# Substitutions in a nanobody against an ATP-binding protein

The target is an ATP-binding protein, possibly a single domain of it. Its site combines a helical surface with neighbouring β-strands, offering both side chains to pack against and backbone groups to pair with.

Target sequence: MRLFDGPLDLSWRHCATTSDFLADLFALRFQSSRNDYMEVRHSIGYLVNELIENAVKFRAPGEIVIEASMDSECFKLKVSNDVDGENASEFQSLLADITVGDPKDLLIQRIEANAANPDMTGSGLGLLTLMSDYGARLAWIFSPADESDRICLETYASIPISQTHN

Starting nanobody (VHH) sequence: QVQLVESGGGLVQAGGSLRLSCAASGSTVSKYNMGWYRQAPGKQRELVAVIYTLGITAYADSVEGRSTISSDNAKNTVYLQLSSLKPEDTAVYYCNALRAFGAPLDWPESYWGQGTQVTVSS

A model of the two together, with the target as the first chain:
């Protein structure tokens, strides 16, 4: 799936529509169990929405490429977009804060920091929630693009989907 | 394919300082998140410091205020300066080159050096 930043800029509504579509499409595998369907749909929807929103938030002009697949154990997502040098540095600083240590502890610390400092935007909470609460495995690769101030960002994600209710 | 060679380890007295070097060949360090890890006997390998591709640095709490990671792209070398060394800093220190932030699942471009021993005497 390819999203383009045309004359009508991509919006958060485009993110929600895309995430709902992918969540519905891939949750069909579980349609025989309403509880499993709803859980899988919610998990995929949350993952896709968070990653596409980050891609839209930090993007330089260009396409956003979304690749989704599912096997018997995991839903997998790859989001590719260009980022300018300033936004790339900002996002690396966030990733440095949230990828070292236990995601549950980091989530609690970041919630407490945001409550103590209302000027904070709550950046990284969605990513930490994915890692701590959804069992998500996230990875990011930054590569030089063709243009001097452009960075190609590839975001990889997987979440387990073979879990049963206990 | 990247090869990493650590140097600068050795025996040092508590309170002393060391500078570890990681010389890279086969690719440029600027393409990678360059990290220093350490492993004490009977413990898991742990992150010490990392310098990311855009120059942002991060440090483990255990070396708070006592370490500095830097790179010299002209020499294709990454350094770890350790100061105020403690006996608990005794470990083998490993250099790592990694393309990705986050979990290194299924990522083909992760490279490790052979390690250099740091021993801090009391």
């Amino acid at each position: 799936m390819r999203l383009f930043d045309g004359p009508l800029d991509l919006s958060w509504r485009h993110c929600a529509t895309t995430s709902d579509f992918l969540a519905d499409l891939f949750a069909l595998r579980f349609q025989s169990s309403r509880n499993d369907y709803m859980e899988v749909r919610h998990s995929i929807g949350y993952l896709v929405n968070e990653l596409i929103e980050n891609a839209v938030k930090f993007r330089a002009p260009g396409e956003i490429v979304i690749e989704a697949s599912m096997d018997s154990e995991c839903f997998k997502l790859k989001v590719s977009n260009d980022v300018d040098g300033e936004n790339a540095s900002e996002f690396q600083s966030l990733l440095a804060d949230i990828t070292v240590g236990d995601p549950k502890d980091l989530l609690i610390q970041r919630i407490e920091a945001n409550a103590a400092n209302p000027d904070m935007t709550g950046s990284g909470l969605g990513l930490l929630t994915l890692m701590s609460d959804y069992g998500a495995r996230l990875a990011w690769i930054f590569s030089p693009a063709d243009e001097s101030d452009r960075i190609c960002l590839e975001t990889y994600a997987s979440i387990p989907i073979s879990q049963t209710h206990n | 394919q990247v090869q990493l060679v650590e140097s600068g380890g050795g025996l040092v007295q508590a309170g002393g300082s060391l500078r570890l070097s990681c010389a890279a060949s086969g690719s440029t360090v600027s393409k990678y998140n360059m990290g220093w890890y350490r492993q004490a006997p009977g413990k898991q390998r742990e992150l010490v410091a990392v310098i990311y591709t855009l120059g942002i640095t991060a440090y483990a709490d255990s070396v708070e205020g006592r370490s500095t990671i830097s790179s010299d792209n002209a020499k294709n070398t990454v350094y770890l300066q350790l100061s105020s060394l403690k006996p608990e800093d005794t470990a083998v220190y490993y250099c790592n080159a990694l393309r990705a932030f986050g979990a290194p699942l299924d990522w083909p471009e992760s490279y490790w050096g052979q390690g250099t021993q740091v021993t801090v005497s009391s």

Residues are numbered sequentially along each chain, without an antibody numbering scheme. All structures and binding effects described here are computed by a model, and none is measured at the bench.

At the start, the binder's CDR2 loop lies along the target helix spanning A88 to A96, while framework residue L47 touches target V100. CDR3 runs beside the strands, where binder F101 and A103 form backbone hydrogen bonds with target W140 and L138, respectively. Each trial modifies the running best, initially this design, and is compared with it.

## Trial 1: G102L/P104G

G102L/P104G is predicted to improve binding greatly and becomes the running best. The new CDR3 residues make little contact: L102 only grazes target T99, L138 and A139, and G104 brushes R137 and L138. Their neighbours gain more, as binder A103 now rests against target M131 and W140, and binder L105 against target L138. Relocating a flexible glycine and removing a rigid proline may let the loop settle better, though neither substitution can be credited alone.

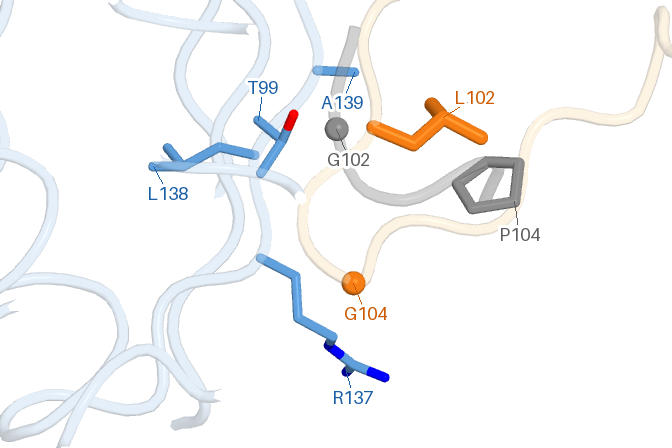
G102L/P104G, with old side chains in gray, new ones in orange, and target T99, R137, L138 and A139 in blue. The close-ups each come from a single predicted structure, whose polar contacts are dashed; the text goes by what most predictions agree on, which may be fewer bonds.

## Trial 2: T53S/I56V

T53S/I56V is predicted to be neutral and is not kept. In CDR2, serine preserves threonine's hydrogen bond to target Q92. Valine still meets target Q92 and S93 but no longer reaches S89, suggesting that this contact is dispensable.

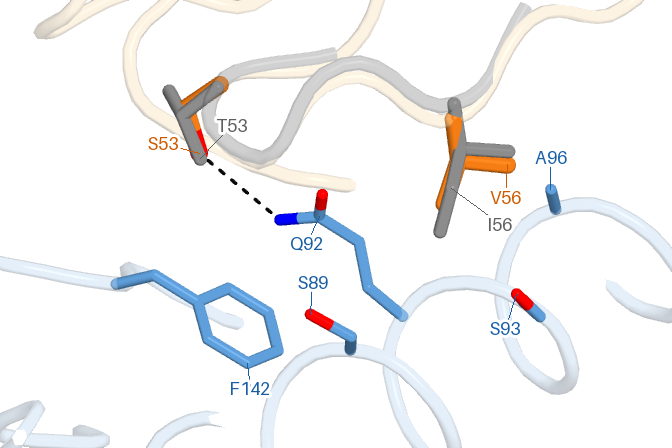
T53S/I56V beside target S89, Q92, S93, A96 and F142.

## Trial 3: Y52L/L102V

Y52L/L102V underperforms badly in silico and is discarded. Beforehand, binder Y52 leans on target A96, and binder L102 only skims the surface. The variant cannot be placed on the target with confidence, so there are no reliable new contacts to show which substitution is responsible.

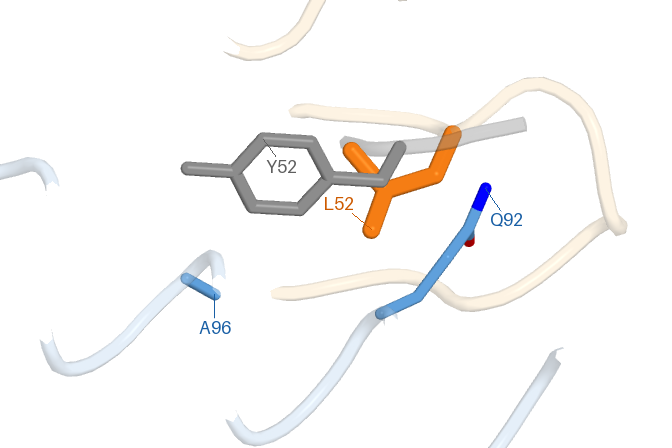
Y52L near target Q92 and A96.

## Trial 4: F101H

F101H is predicted to be strongly deleterious, so phenylalanine stays. Binder F101 sits between helix and strand, among target Q92, L95, W140 and F142. With histidine, the model finds no dependable binding arrangement. A smaller, polar ring probably suits this largely hydrophobic pocket poorly, since burying its nitrogens is costly without hydrogen-bond partners.

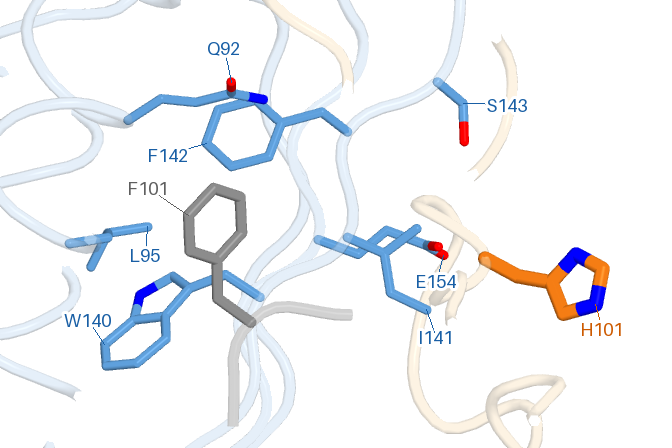
F101H laid onto the earlier design's pose, among target Q92, L95, W140 and F142.

## Trial 5: G104E/L105W

G104E/L105W is inferior by the score and is dropped. Binder E104 lies against target P103 and R137, where glycine made only glancing contact with the strand. Binder W105 keeps leucine's target partners, R137, L138, A139 and Y156, and adds A157 and S158. These broader contacts do not explain the decline, although lost glycine flexibility or the bulk of tryptophan might.

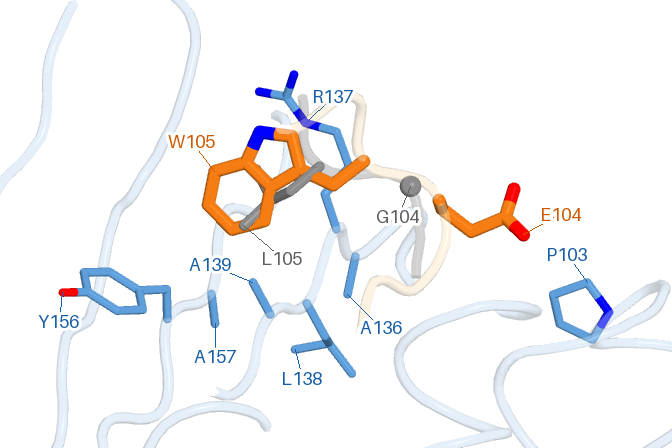
G104E/L105W with target P103, R137, L138, A139, Y156 and A157.

## Trial 6: A103V

A103V performs about as well as the running best in silico, and alanine is retained. Valine keeps the backbone pairing with target L138 and the contact with M131, while exchanging W140 for T99. Elsewhere, binder Y52 gains target Q92 and binder L54 gains target I151, but binder L105 loses target Y156. The gains and losses may roughly cancel.

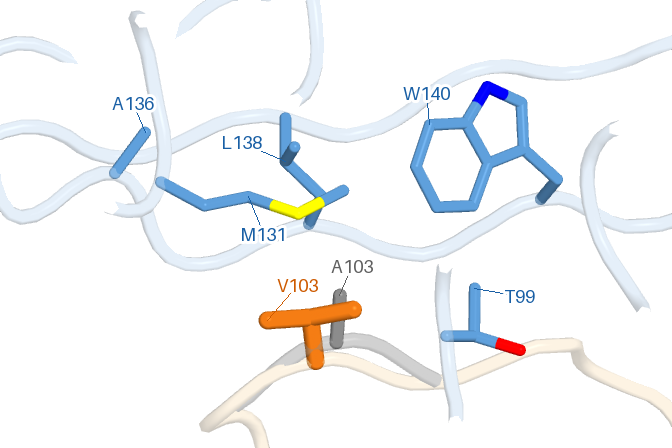
A103V among target T99, M131, A136, L138 and W140.

## Trial 7: L54M/W107Y

L54M/W107Y is predicted to impair binding severely and is set aside. In the running best, binder L54 covers target A88, S89 and Q92 on the helix, while binder W107 covers A139, I141 and Y156 on the target's strands. The variant's placement is uncertain. A more flexible chain and a smaller ring could weaken both patches, but their effects cannot be separated.

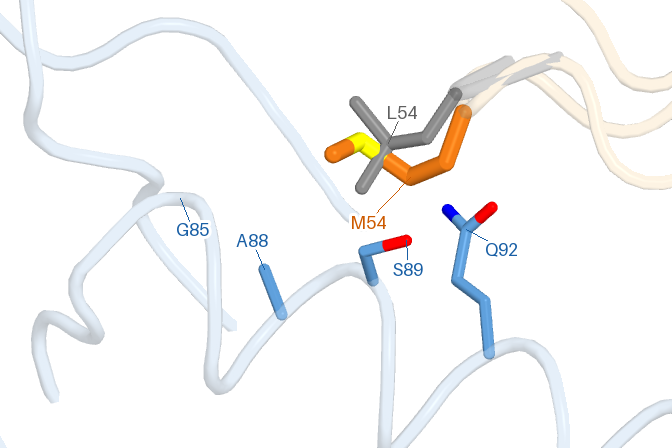
L54M superimposed on the earlier design's pose, beside target G85, A88, S89 and Q92.

## Trial 8: A58G/L105Y

A58G/L105Y outperforms the running best in silico, and both substitutions are carried forward. Binder position 58, in CDR2, has no consistent target contact before or after. Binder Y105 retains leucine's contacts with target R137, L138, A139 and Y156 and extends to A157. A flat ring plausibly suits this strand surface, although an indirect effect of G58 remains possible. Reach alone seems insufficient, since tryptophan reaches further in the inferior pair of trial 5.

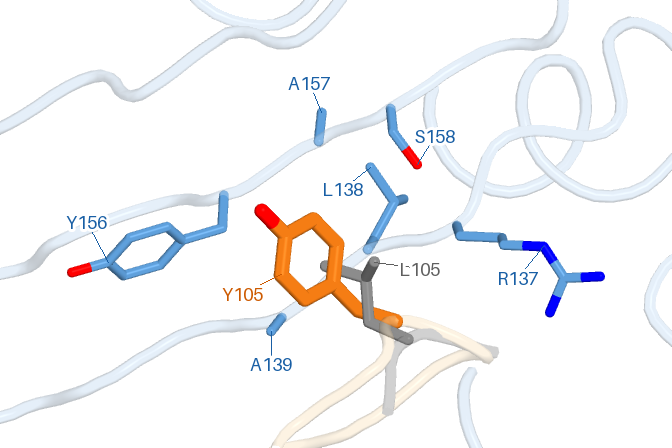
L105Y against target R137, L138, A139, Y156, A157 and S158.

## Trial 9: Y52L/L102I

By the score, Y52L/L102I is far inferior, leaving the running best unchanged. Binder Y52 and L102 contact target A96 and A139, respectively, whereas the variant yields no trustworthy complex. Y52L is shared with trial 3, which makes it a suspect, but both trials also put a β-branched residue at binder position 102.

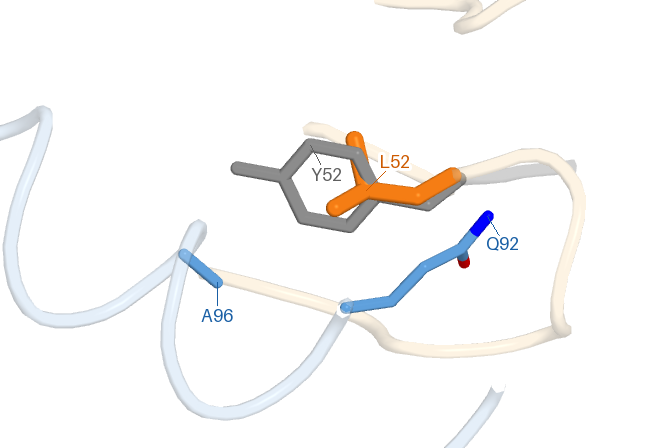
Y52L overlaid on the earlier design's pose, with target Q92 and A96.

## Trial 10: A103F/W107V

A103F/W107V is predicted to be deleterious and is not adopted. Binder F103 keeps the backbone bond to target L138 and the contact with M131, but trades target W140 for target P103. Binder F101 also gains target A96. However, where binder W107 lies against target I141 and Y156, valine scarcely reaches A139. Losing that aromatic coverage is a plausible cause, though the larger F103 may contribute.

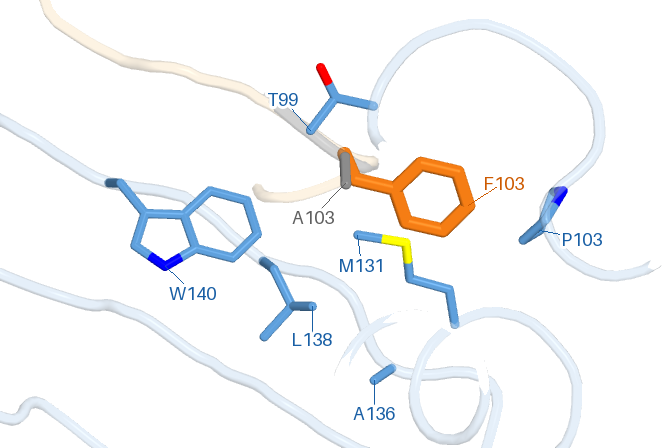
A103F among target T99, P103, M131, L138 and W140.

## Trial 11: Y52L/F101I

Y52L/F101I underperforms by a wide margin in silico and is rejected. The modelled binder shifts position. Its L52 meets target T17 and F21 instead of A96, and its I101 meets target Y37 instead of the pocket around W140. Binder I56 also loses target S89, and binder A103 loses target M131. Because the whole arrangement changes, these contacts say little about how either substitution would fit the original site.

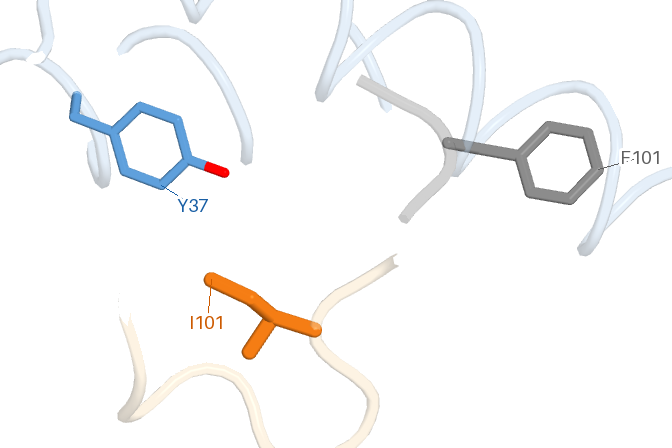
F101I near target Y37, with the old binder laid onto the new pose.

## Trial 12: A103G/Y105I

A103G/Y105I is predicted to impair binding greatly, and neither substitution is kept. Binder G103 still pairs with the backbone of target L138 but has no methyl group to set against M131 and W140. Binder I105 merely brushes target R137, giving up tyrosine's broad footprint. Binder W107 moves from target I141 to R137, while binder Y52 and F101 gain target Q92 and A96, respectively. Backbone pairing apparently cannot compensate for the side-chain packing lost around it.

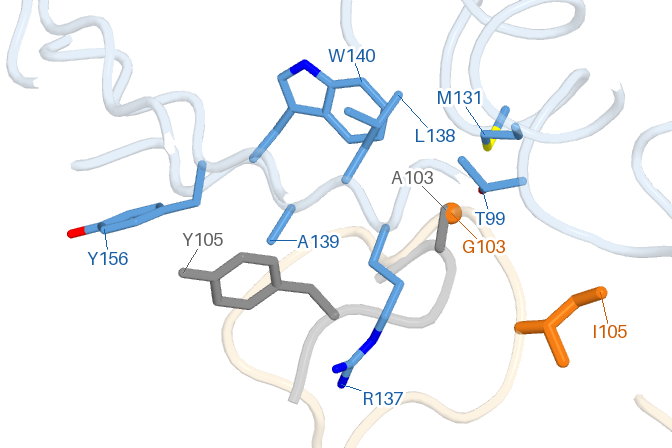
A103G/Y105I with target M131, R137, L138, A139, W140 and Y156.

## Trial 13: L54H/F101Y

L54H/F101Y is markedly inferior by the score, so the running best stands. Binder H54 touches only target Q92, losing leucine's contacts with A88 and S89 and its backbone hydrogen bond to Q92. Nearby, binder I56 loses target S89 and Q92. Binder Y101 keeps phenylalanine's contacts and adds a hydrogen bond to target Q92. The visible losses thus cluster in CDR2, although placing a hydroxyl in the hydrophobic pocket could also carry a cost.

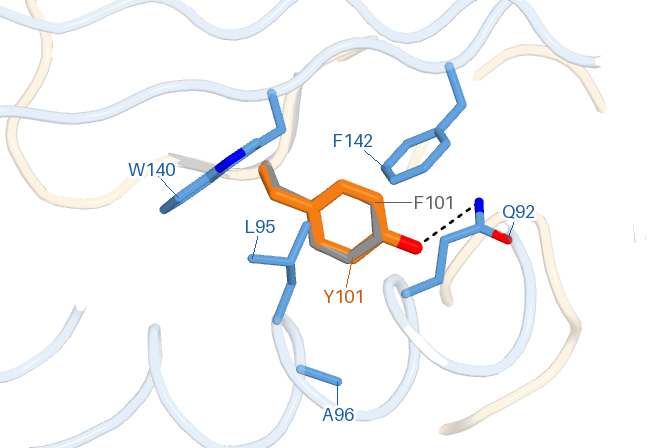
F101Y among target Q92, L95, A96, W140 and F142.

## Trial 14: Y52L

Y52L alone is predicted to be strongly deleterious, and tyrosine stays. Once leucine replaces the ring resting on target A96, the model cannot position the binder reliably. This substitution could therefore account for the declines in trials 3, 9 and 11, whatever its partners contribute. Tyrosine's modest contact does not explain so large an effect, and it may also support the shape of the binder's loops.

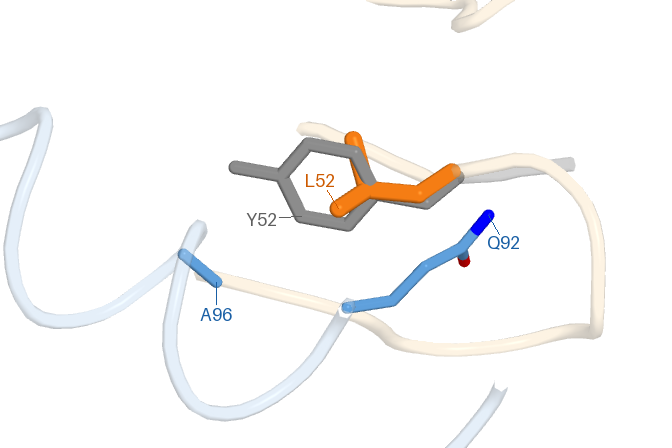
Y52L laid onto the earlier design's pose, next to target Q92 and A96.

## Trial 15: F101I

F101I alone is predicted to be beneficial and joins the running best. Isoleucine keeps the contacts with target Q92, L95, W140 and F142, preserves the backbone bond to W140, and adds T99. Binder L47, Y52 and L54 gain target V100, Q92 and F142, respectively, while binder I56 loses target S89. The pocket appears to favor a nonpolar side chain without requiring a ring. In trial 11, the accompanying Y52L masks this benefit, which shows why a poor pair does not rule out both its members.

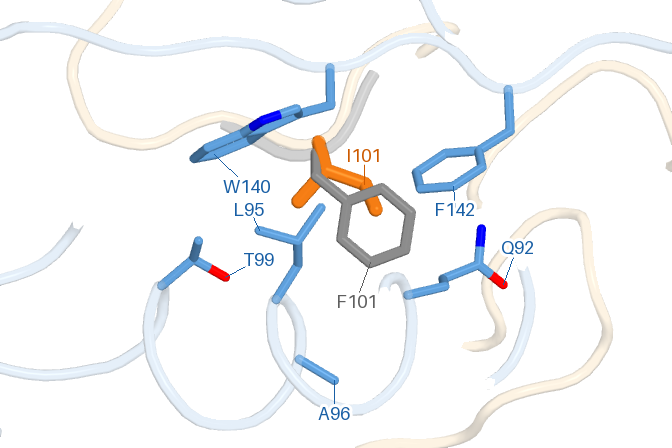
F101I surrounded by target Q92, L95, A96, T99, W140 and F142.

## Trial 16: I56W/Y105K

In silico, I56W/Y105K underperforms severely and is discarded. Binder I56 ordinarily sits against target Q92 and S93, and binder Y105 spreads across the strands, but the variant has no convincing docked arrangement. Tryptophan may crowd the helix, and lysine would bring a positive charge near target R137. Neither explanation is tested separately.

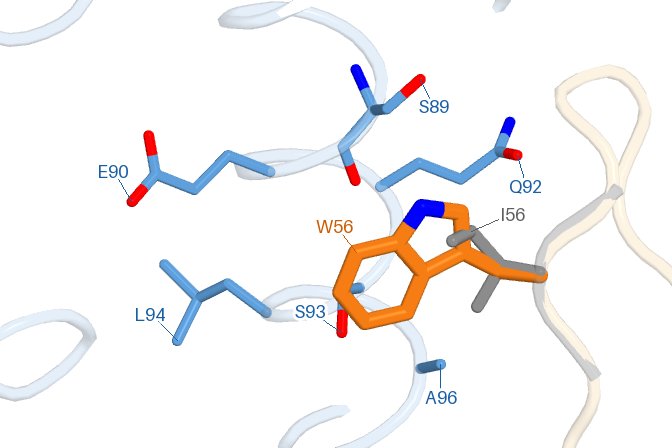
I56W superimposed on the earlier design's pose, beside target S89, Q92, S93 and A96.

## Trial 17: L54I

L54I is predicted to impair binding sharply, so leucine is retained. Isoleucine keeps target A88 and Q92, including the backbone hydrogen bond, and picks up S89, but loses F142 and I151. The two side chains are isomers, which points to shape: leucine branches further from the backbone and seems better able to reach from the helix to the strands.

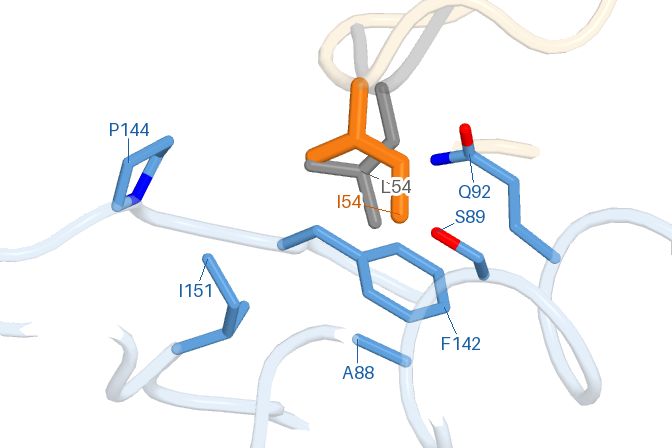
L54I with target A88, S89, Q92, F142, P144 and I151.

## The overall best design

The best design comes from trial 15 and carries A58G/F101I/G102L/P104G/L105Y. It far outperforms the starting nanobody in silico, and its interface is predicted with confidence.

Final sequence: QVQLVESGGGLVQAGGSLRLSCAASGSTVSKYNMGWYRQAPGKQRELVAVIYTLGITGYADSVEGRSTISSDNAKNTVYLQLSSLKPEDTAVYYCNALRAILAGYDWPESYWGQGTQVTVSS

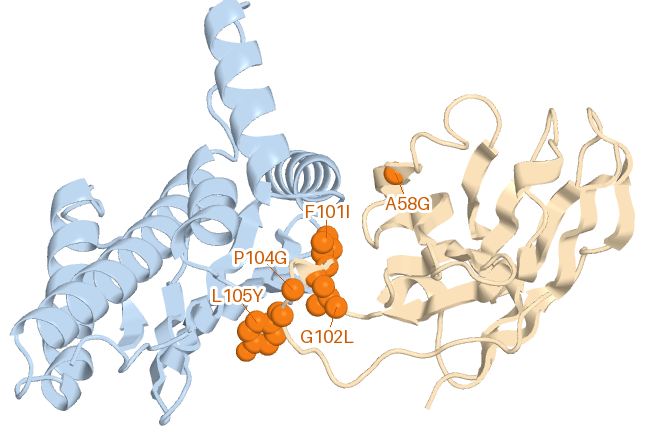
The final complex, with the target in pale blue, the binder in pale orange, and side chains that differ from the start as orange spheres.

## What this target wants from a binder

The predictions favor a binder that engages helix and strands together. On the helix, they favor tyrosine at binder position 52 and leucine at 54, where Y52L and L54I are each very costly alone. Binder positions 53 and 56 are more tolerant, accepting threonine or serine to bond with target Q92, and isoleucine or valine to lie against Q92 and S93.

In the pocket lined by target L95, W140 and F142, the predictions favor a nonpolar residue at binder position 101, with isoleucine ahead of phenylalanine and histidine far behind. Binder positions 101 and 103 pair with the target's backbone, and alanine or valine at 103 supplies a compact side chain against target M131.

Along the strands, the favored binder combines L102 and a flexible G104 with aromatic Y105 and W107 over target A139 and Y156. These preferences, like G58, come from paired substitutions and are less certain individually.

The predictions argue against histidine in the hydrophobic pocket, against stripping side-chain coverage from the strands, and against assuming that a similar residue or a larger contact patch will fit as well.